# Substitutions in a helical minibinder for RimM

The target was the PRC barrel domain of RimM, a ribosome maturation factor, from Buchnera aphidicola subsp. Acyrthosiphon pisum. The binder was a helical minibinder of 81 residues.

Target sequence: KNDYYWNDIINYKVFNIDQHYLGTVINLIRTRNNDILIVKNKLKIHQKNILIPFIDNKIIKNVNTDKKFILVQW

Starting binder sequence: SNYEKRRKAFAALLKVVIKMMEDQMKSAVVSDKKVKKLHKKYAGDKKLAKKYKNELDLIAFPYDVLTVVVAGNKDDLADLQ

Backbone model:
Amino acid sequence: KNDYYWNDIINYKVFNIDQHYLGTVINLIRTRNNDILIVKNKLKIHQKNILIPFIDNKIIKNVNTDKKFILVQW
Amino acid sequence: SNYEKRRKAFAALLKVVIKMMEDQMKSAVVSDKKVKKLHKKYAGDKKLAKKYKNELDLIAFPYDVLTVVVAGNKDDLADLQ
């Protein structure tokens, strides 16, 4: 079981499974039905933030706390 | 009260998040079409479908996922109001 306090994953780097860099986690919105990552790519200031549902296995493939990154299929 | 202020603030945040996800769904329609085309190609070939069954079962289609998530968040919002 993975217990992620939302402060623990702020600033994690987020990569798509095709190795595309999506940005860093700037917020996590916790709702009754789901959690939502808000991801900002600071290198592309014109790009809108990306909202990624935090759904283990289907969307969130790996959360690496040692290297501080999240691998997603999005 | 502090509870009422937190409830109103969270409801306002959730409204913004729902709107942002709905805007994101417009872009996801284009992305999903490409993924659906590739999925149909692999799923429609008996050898490829058998070989890649697990991958095919786990494919996420962002539009479909966002549709479900937005609906759930709208239910959450209704409960807050």
């Amino acid at each position: 079981k993975n217990d992620y306090y939302w402060n623990d994953i702020i600033n994690y780097k987020v990569f798509n499974i095709d190795q595309h860099y999506l940005g860093t986690v700037i917020n996590l919105i916790r709702t009754r039905n789901n959690d939502i990552l808000i991801v900002k790519n600071k290198l592309k200031i014109h790009q809108k933030n990306i909202l990624i549902p935090f759904i283990d296995n289907k969307i969130i493939k790996n959360v690496n706390t040692d290297k501080k990154f999240i691998l997603v299929q999005w | 009260s502090n509870y009422e202020k937190r409830r109103k603030a969270f409801a306002a945040l959730l409204k913004v998040v729902i709107k942002m996800m709905e805007d994101q769904m417009k872009s996801a329609v284009v992305s999903d079409k490409k993924v659906k085309k590739l999925h149909k190609k692999y799923a429609g070939d008996k050898k490829l479908a058998k070989k890649y069954k697990n991958e095919l079962d786990l494919i996420a289609f962002p539009y479909d996922v966002l549709t479900v998530v937005v609906a759930g968040n709208k239910d959450d919002l209704a409960d807050l109001q």

The site on the target spanned several strands and loops. I29, I36, L51, P53, I59 and W74 formed a largely nonpolar surface, accompanied by a polar stretch from R30 to N34. In the starting design, the binder's first helix lay against target I29, I36 and L51, while its second helix ran from target Q73 and W74, past P53, to R32 and N33.

All structures and binding changes described here came from computer prediction and scoring, not from laboratory experiments. Each new design was made from the best one so far, called the working design, and compared with it.

## G72→N

Binder G72, in the second helix, formed a hydrogen bond to target N33 through its backbone. Replacing it with asparagine was predicted to diminish binding.

The new side chain rested against N33, but the hydrogen bond was gone. Elsewhere, binder F61 gained contact with target K58 and I59. Glycine allows a very close approach to a helix backbone, and the added side chain may have denied N33 that access. The starting sequence remained the working design.

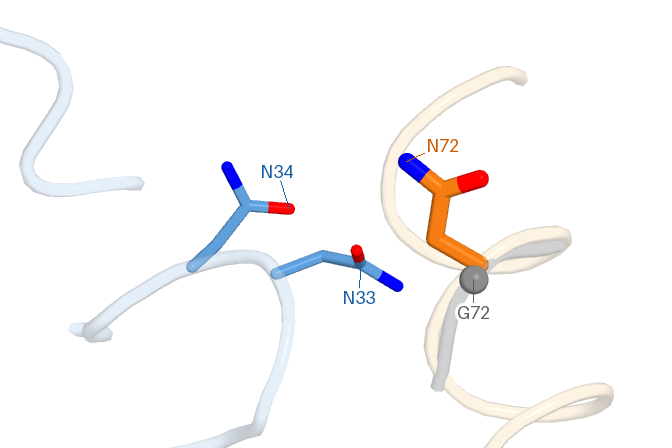
G72→N beside target N33 and N34, with the old side chain in gray, the new one in orange and target residues in blue. The close-ups each come from a single predicted structure, whose polar contacts are dashed; only those that persist from model to model count as bonds in the text.

## F10→S

In the first helix, binder F10 only grazed target I29, R30 and T31. With serine in its place, predicted affinity decreased.

S10 made no consistent contact with the target, and the salt bridge between binder D76 and target R32 disappeared. The ring may therefore have helped to position the second helix, a role that a small polar side chain could not fill. F10 was retained.

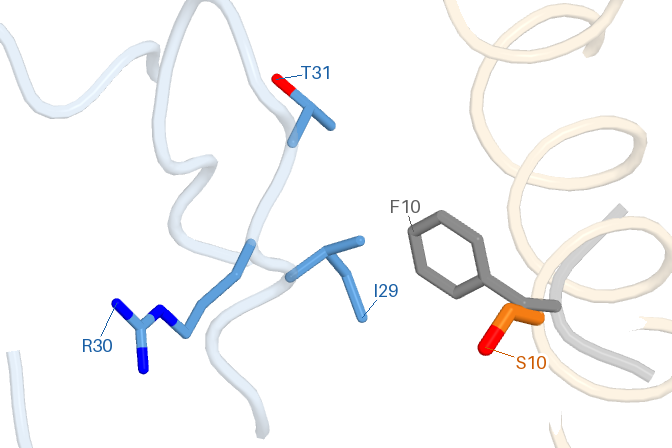
F10→S near target I29, R30 and T31.

## V17→P

Binder V17 lay midway along the first helix, in faint contact with target I29, I36 and L51. The proline design came out far behind in the prediction.

The binder could no longer be placed reliably on the target. Proline lacks the amide hydrogen needed for helical hydrogen bonding, so it probably distorted the helix that presented binder L13, M20 and M21. The substitution was discarded.

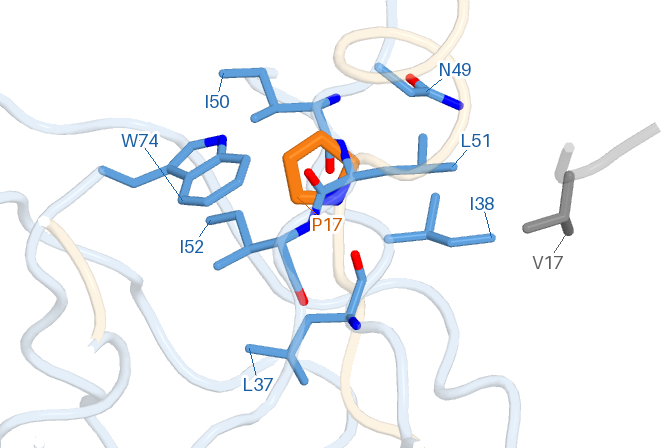
V17→P overlaid on the working design's pose, with target residues including I38, I50 and L51.

## A60→Y

Binder A60, in the second helix, sat against target Q73. Tyrosine at this position was far inferior by the score.

No dependable arrangement of the complex emerged. A plausible explanation was that a space suited to a methyl group could not take an aromatic ring. Alanine stayed in the working design.

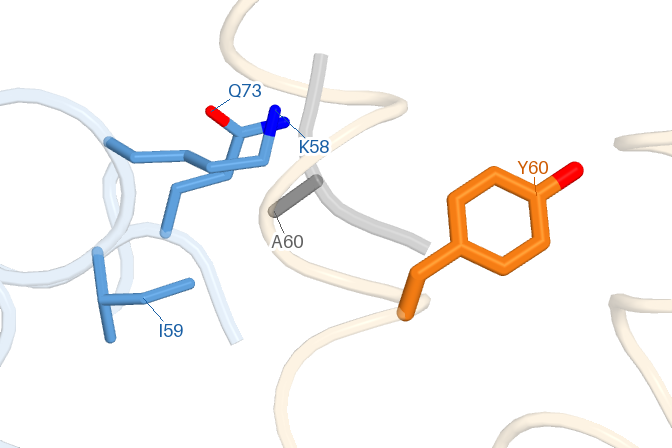
A60→Y overlaid on the working design's pose, near target K58, I59 and Q73.

## D79→N

Near the binder's C terminus, D79 formed a salt bridge with target R32. Asparagine, similar in shape but uncharged, left predicted affinity essentially unchanged.

N79 merely brushed R32. Salt bridges exposed to water often contribute little, and the acidic binder residue D76 was still nearby, which may explain the tolerance. With no gain, the substitution was not adopted.

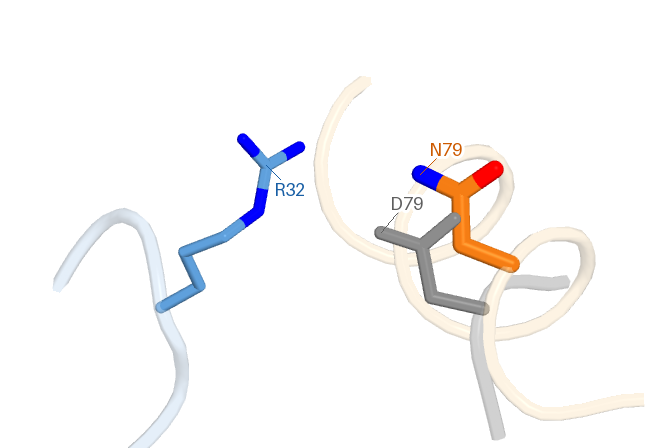
D79→N beside target R32.

## F10→A and L66→G

This design shortened two binder side chains: F10, at the fringe of target I29, R30 and T31, and L66, which lay against target P53 and W74. The pair was predicted to diminish binding sharply.

The model found no convincing placement for the binder. Both substitutions removed nonpolar bulk, and glycine also tends to destabilize helices, but their separate effects could not be distinguished. Neither was kept.

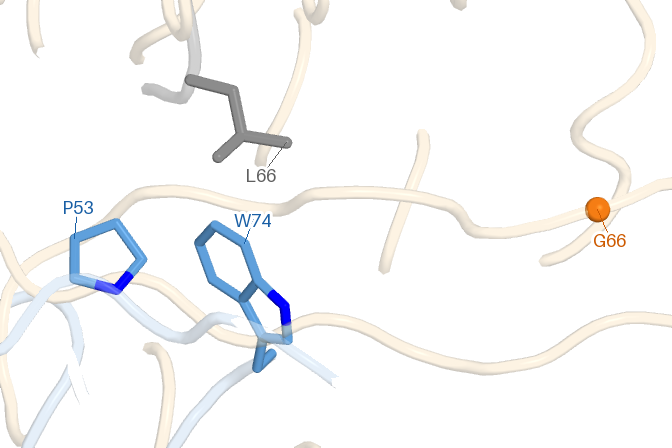
L66→G, from the double substitution, overlaid on the working design's pose near target P53 and W74.

## L66→T

Here binder L66, the neighbor of target P53 and W74, was changed alone to threonine. Predicted affinity decreased steeply.

The binder's position again became uncertain. Threonine is shorter and more polar than leucine, and its β-branching is less favorable in a helix. Position 66 apparently needed a side chain large enough to cover part of this nonpolar patch, and leucine was retained.

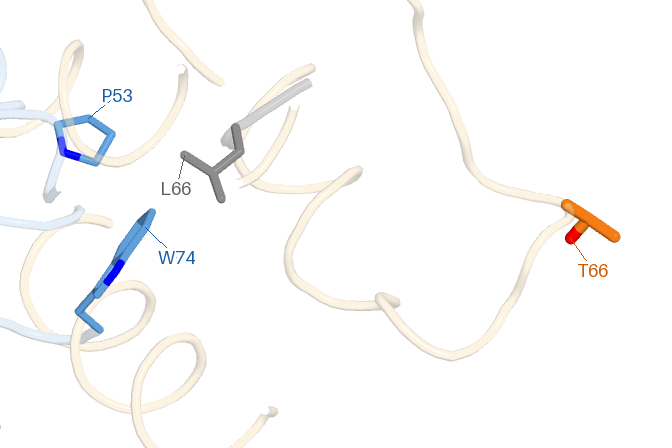
L66→T overlaid on the working design's pose, beside target P53 and W74.

## D76→P

Binder D76, late in the second helix, made a salt bridge with target R32 and hydrogen bonds to the R32 backbone and to N33. With proline there, the design was far inferior by the score.

The prediction gave no trustworthy complex. Proline could supply none of the carboxylate's interactions and probably disturbed the helix as well. It was rejected.

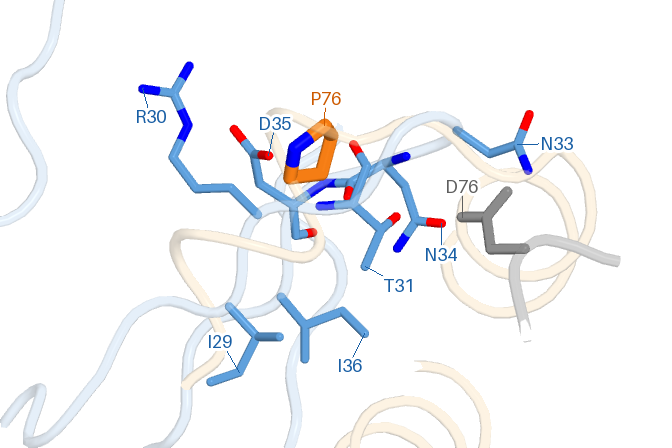
D76→P overlaid on the working design's pose, with target residues including T31, N33 and N34.

## D76→W

The same binder aspartate, with its polar links to target R32 and N33, was next replaced by tryptophan. This was predicted to diminish binding greatly.

Once more the binder had no well-defined position. Tryptophan is much more compatible with a helix than proline, so the result pointed toward the side chain itself: the indole was probably too bulky, and it could not accept hydrogen bonds as a carboxylate does. The working design was unchanged.

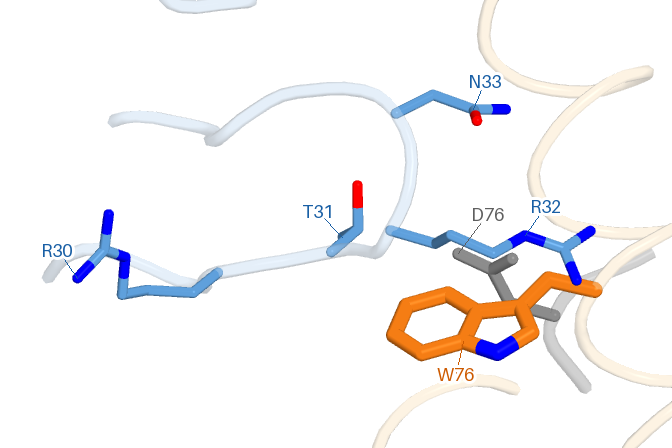
D76→W near target R30, T31, R32 and N33.

## D76→E

Glutamate lengthened binder D76, the partner of target R32 and N33, by one methylene group while preserving its charge. The design came out ahead in the prediction.

E76 kept the hydrogen bond to the R32 backbone and lay along target T31 and R32. Its salt bridge and hydrogen bond to N33 were absent, as was the bond between binder G72 and N33, while binder F61 gained contact with target K58 and I59. The longer side chain may have reached the target backbone while letting the helix settle more comfortably, and glutamate also favors helices more than aspartate does. This became the working design.

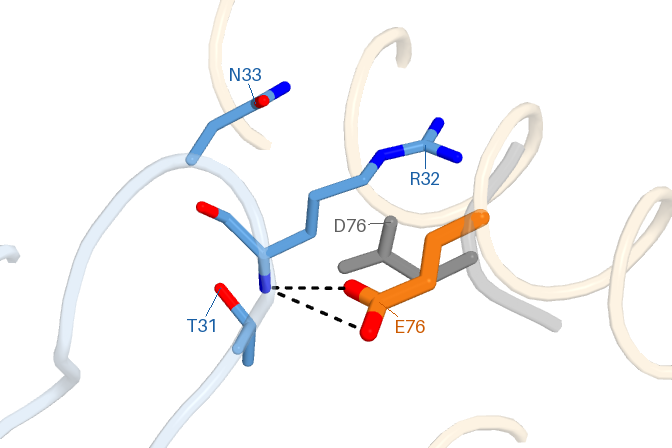
D76→E beside target T31, R32 and N33.

## F61→Y

In the new working design, binder F61 touched target K58, I59, Q73 and W74. Adding a hydroxyl group to make tyrosine had no appreciable effect on predicted affinity.

Y61 had no persistent contact with the target. That these contacts could vanish without penalty suggested that the aromatic ring had contributed little overall. Tyrosine was not carried forward.

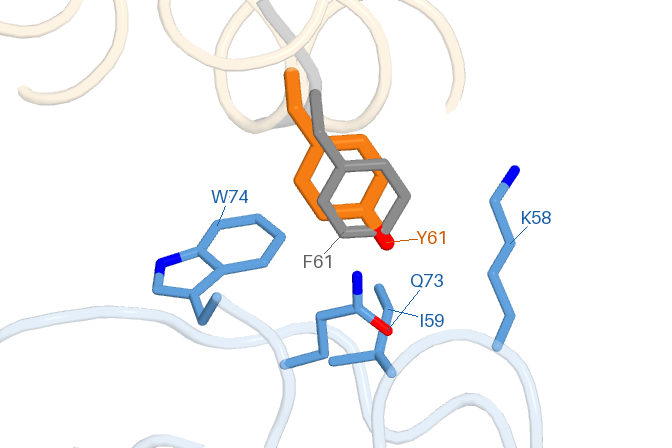
F61→Y near target K58, I59, Q73 and W74.

## F61→L

Leucine offered a smaller, aliphatic replacement for binder F61 against target K58, I59, Q73 and W74. It was predicted to boost binding.

L61 touched only I59 and Q73, so the extent of contact did not explain the gain. Leucine may have fitted this edge of the site more easily than either aromatic residue, and it is a good helix former. The working design now carried E76 and L61.

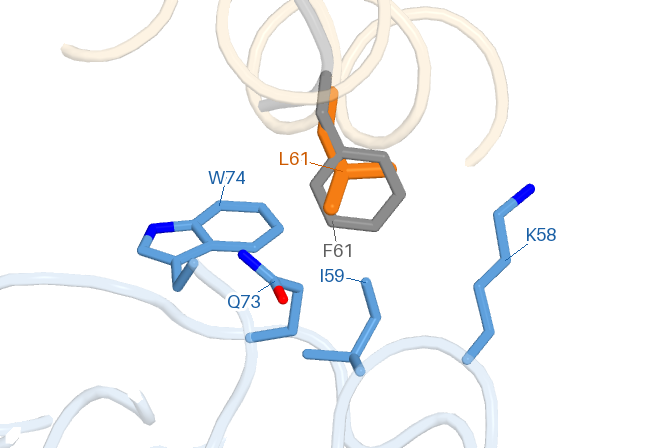
F61→L near target K58, I59, Q73 and W74.

## P62→Q and V65→T

Two binder residues about one helical turn apart were changed together. P62 rested on target W74, and V65 on target P53 and W74. Predicted affinity increased.

Q62 stayed against W74 and added a hydrogen bond to its backbone. T65, close to valine in shape, contacted P53, I59 and W74. Binder Q24 also gained contact with target I50, and binder L58 with W74. The new hydrogen bond and the removal of a proline from the helix were both plausible benefits, but neither substitution was tested alone. Both entered the working design.

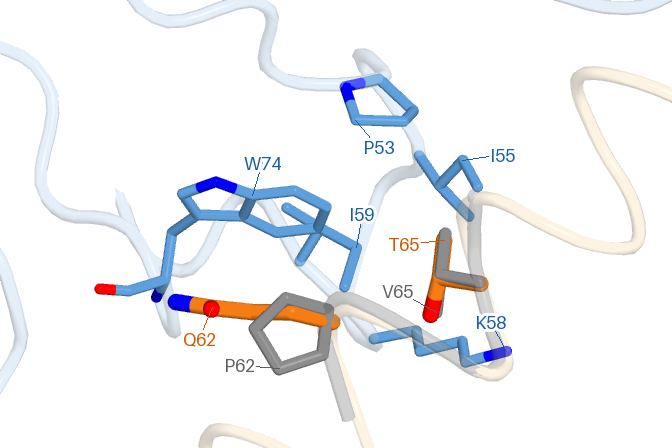
P62→Q and V65→T with target P53, I55, K58, I59 and W74.

## N73→Y

Binder N73, in the second helix, was by then only in marginal contact with target T31 and I36. The tyrosine design came out about level in the prediction.

Y73 lay against target T31, N33 and I36 and formed a hydrogen bond to the backbone of N34. Binder F10 and V17 gained contacts with T31 and I36, respectively. However, binder T65 and L66 lost target P53, and binder Q24 lost target I50. Gains in one part of the site seemed to be offset in another, and N73 was retained.

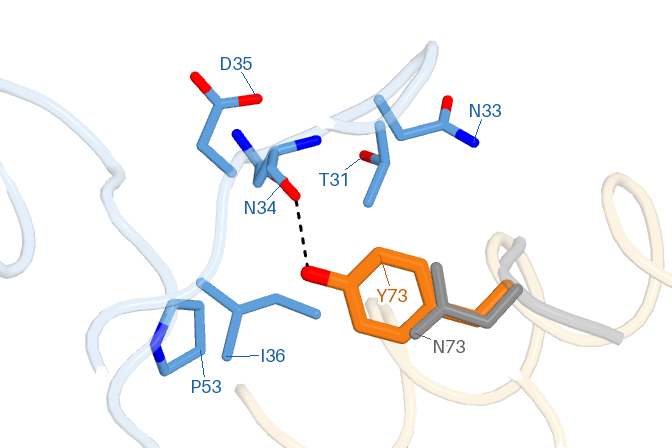
N73→Y among target residues including T31, N33, N34 and I36.

## T65→W and L66→Y

Aromatic residues replaced binder T65, which touched target P53, I59 and W74, and binder L66, which touched P53 and W74. By the score, the design was neither superior nor inferior.

W65 reached target I55, K58, I59 and W74. Y66 contacted L51 and W74 and formed a hydrogen bond to the L51 backbone, while binder L61 gained contact with W74. Neither new residue touched P53, and binder Q24 lost its contacts with I50 and L51, including its own bond to the L51 backbone. Y66 appeared to have taken over the role of Q24, exchanging one interaction for another. The pair was not adopted.

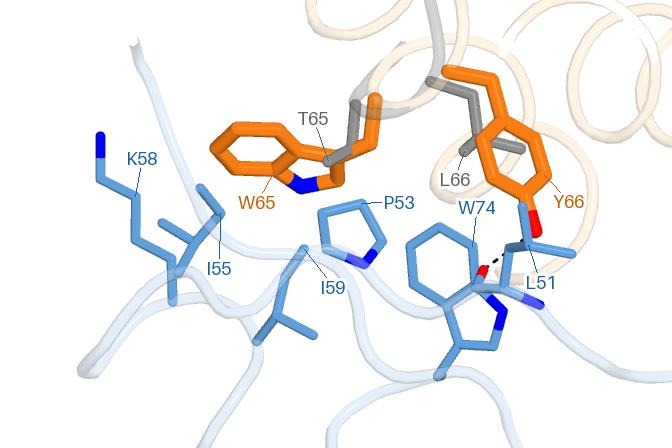
T65→W and L66→Y with target L51, P53, I55, K58, I59 and W74.

## M21→L

Binder M21, in the first helix, lay across target I36 and L51. Predicted affinity held steady when it became leucine.

L21 kept the contact with L51 but no longer reached I36. A shorter nonpolar side chain was apparently sufficient, though it offered no advantage, and methionine remained.

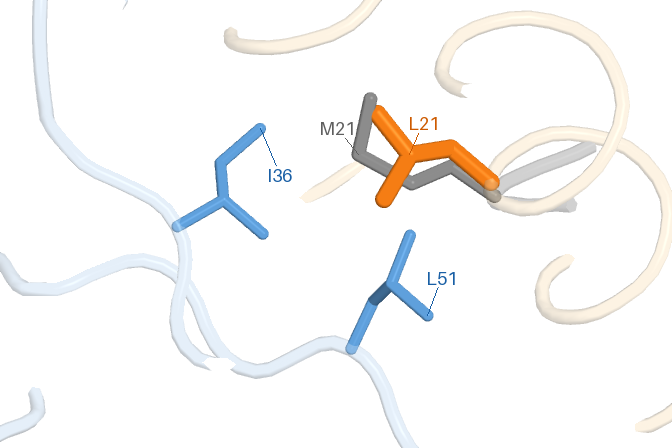
M21→L beside target I36 and L51.

## The final design

The best design overall carried F61→L, P62→Q, V65→T and D76→E, all in the second helix. It was far superior to the starting design by the score, and its interface was predicted with confidence.

Final binder sequence: SNYEKRRKAFAALLKVVIKMMEDQMKSAVVSDKKVKKLHKKYAGDKKLAKKYKNELDLIALQYDTLTVVVAGNKDELADLQ

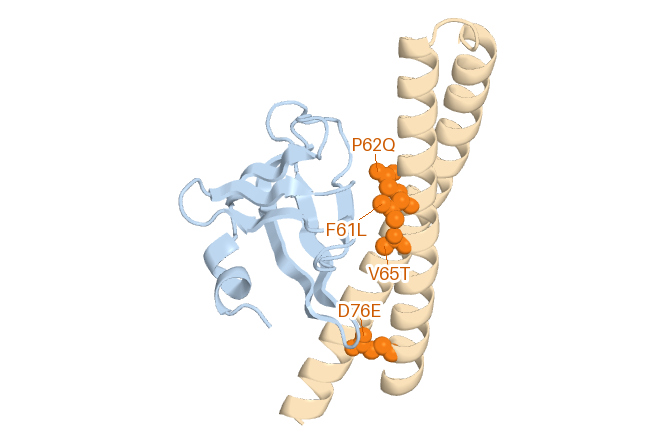
The final complex, with the target in pale blue, the binder in pale orange and the side chains that differ from the start as orange spheres.

## What the predictions favored for this target

The predictions favored two intact helices covering the target's nonpolar surface. In the first, binder L13 and V17 met target I29, while M20 and M21 covered L51, and leucine served equally well at position 21. In the second, binder L58, L61, T65, L66 and V69 covered the region around target P53, I59 and W74. Leucine was preferred to an aromatic ring at position 61. Position 66 appeared to need a substantial, largely nonpolar side chain: leucine, or tyrosine when paired with W65.

Around this core, three polar binder side chains formed hydrogen bonds to the target's backbone: Q24 to L51, Q62 (introduced together with T65) to W74, and E76 to R32. Position 76 favored an acidic residue, glutamate above aspartate, whereas the charge at position 79 was dispensable.

The changes to avoid in the binder were proline at 17 or 76, tyrosine at 60, tryptophan at 76, asparagine in place of G72, and small residues in place of F10 or L66. Larger aromatic residues at 65 and 66 together, or at 73, rearranged the contacts without improving predicted binding.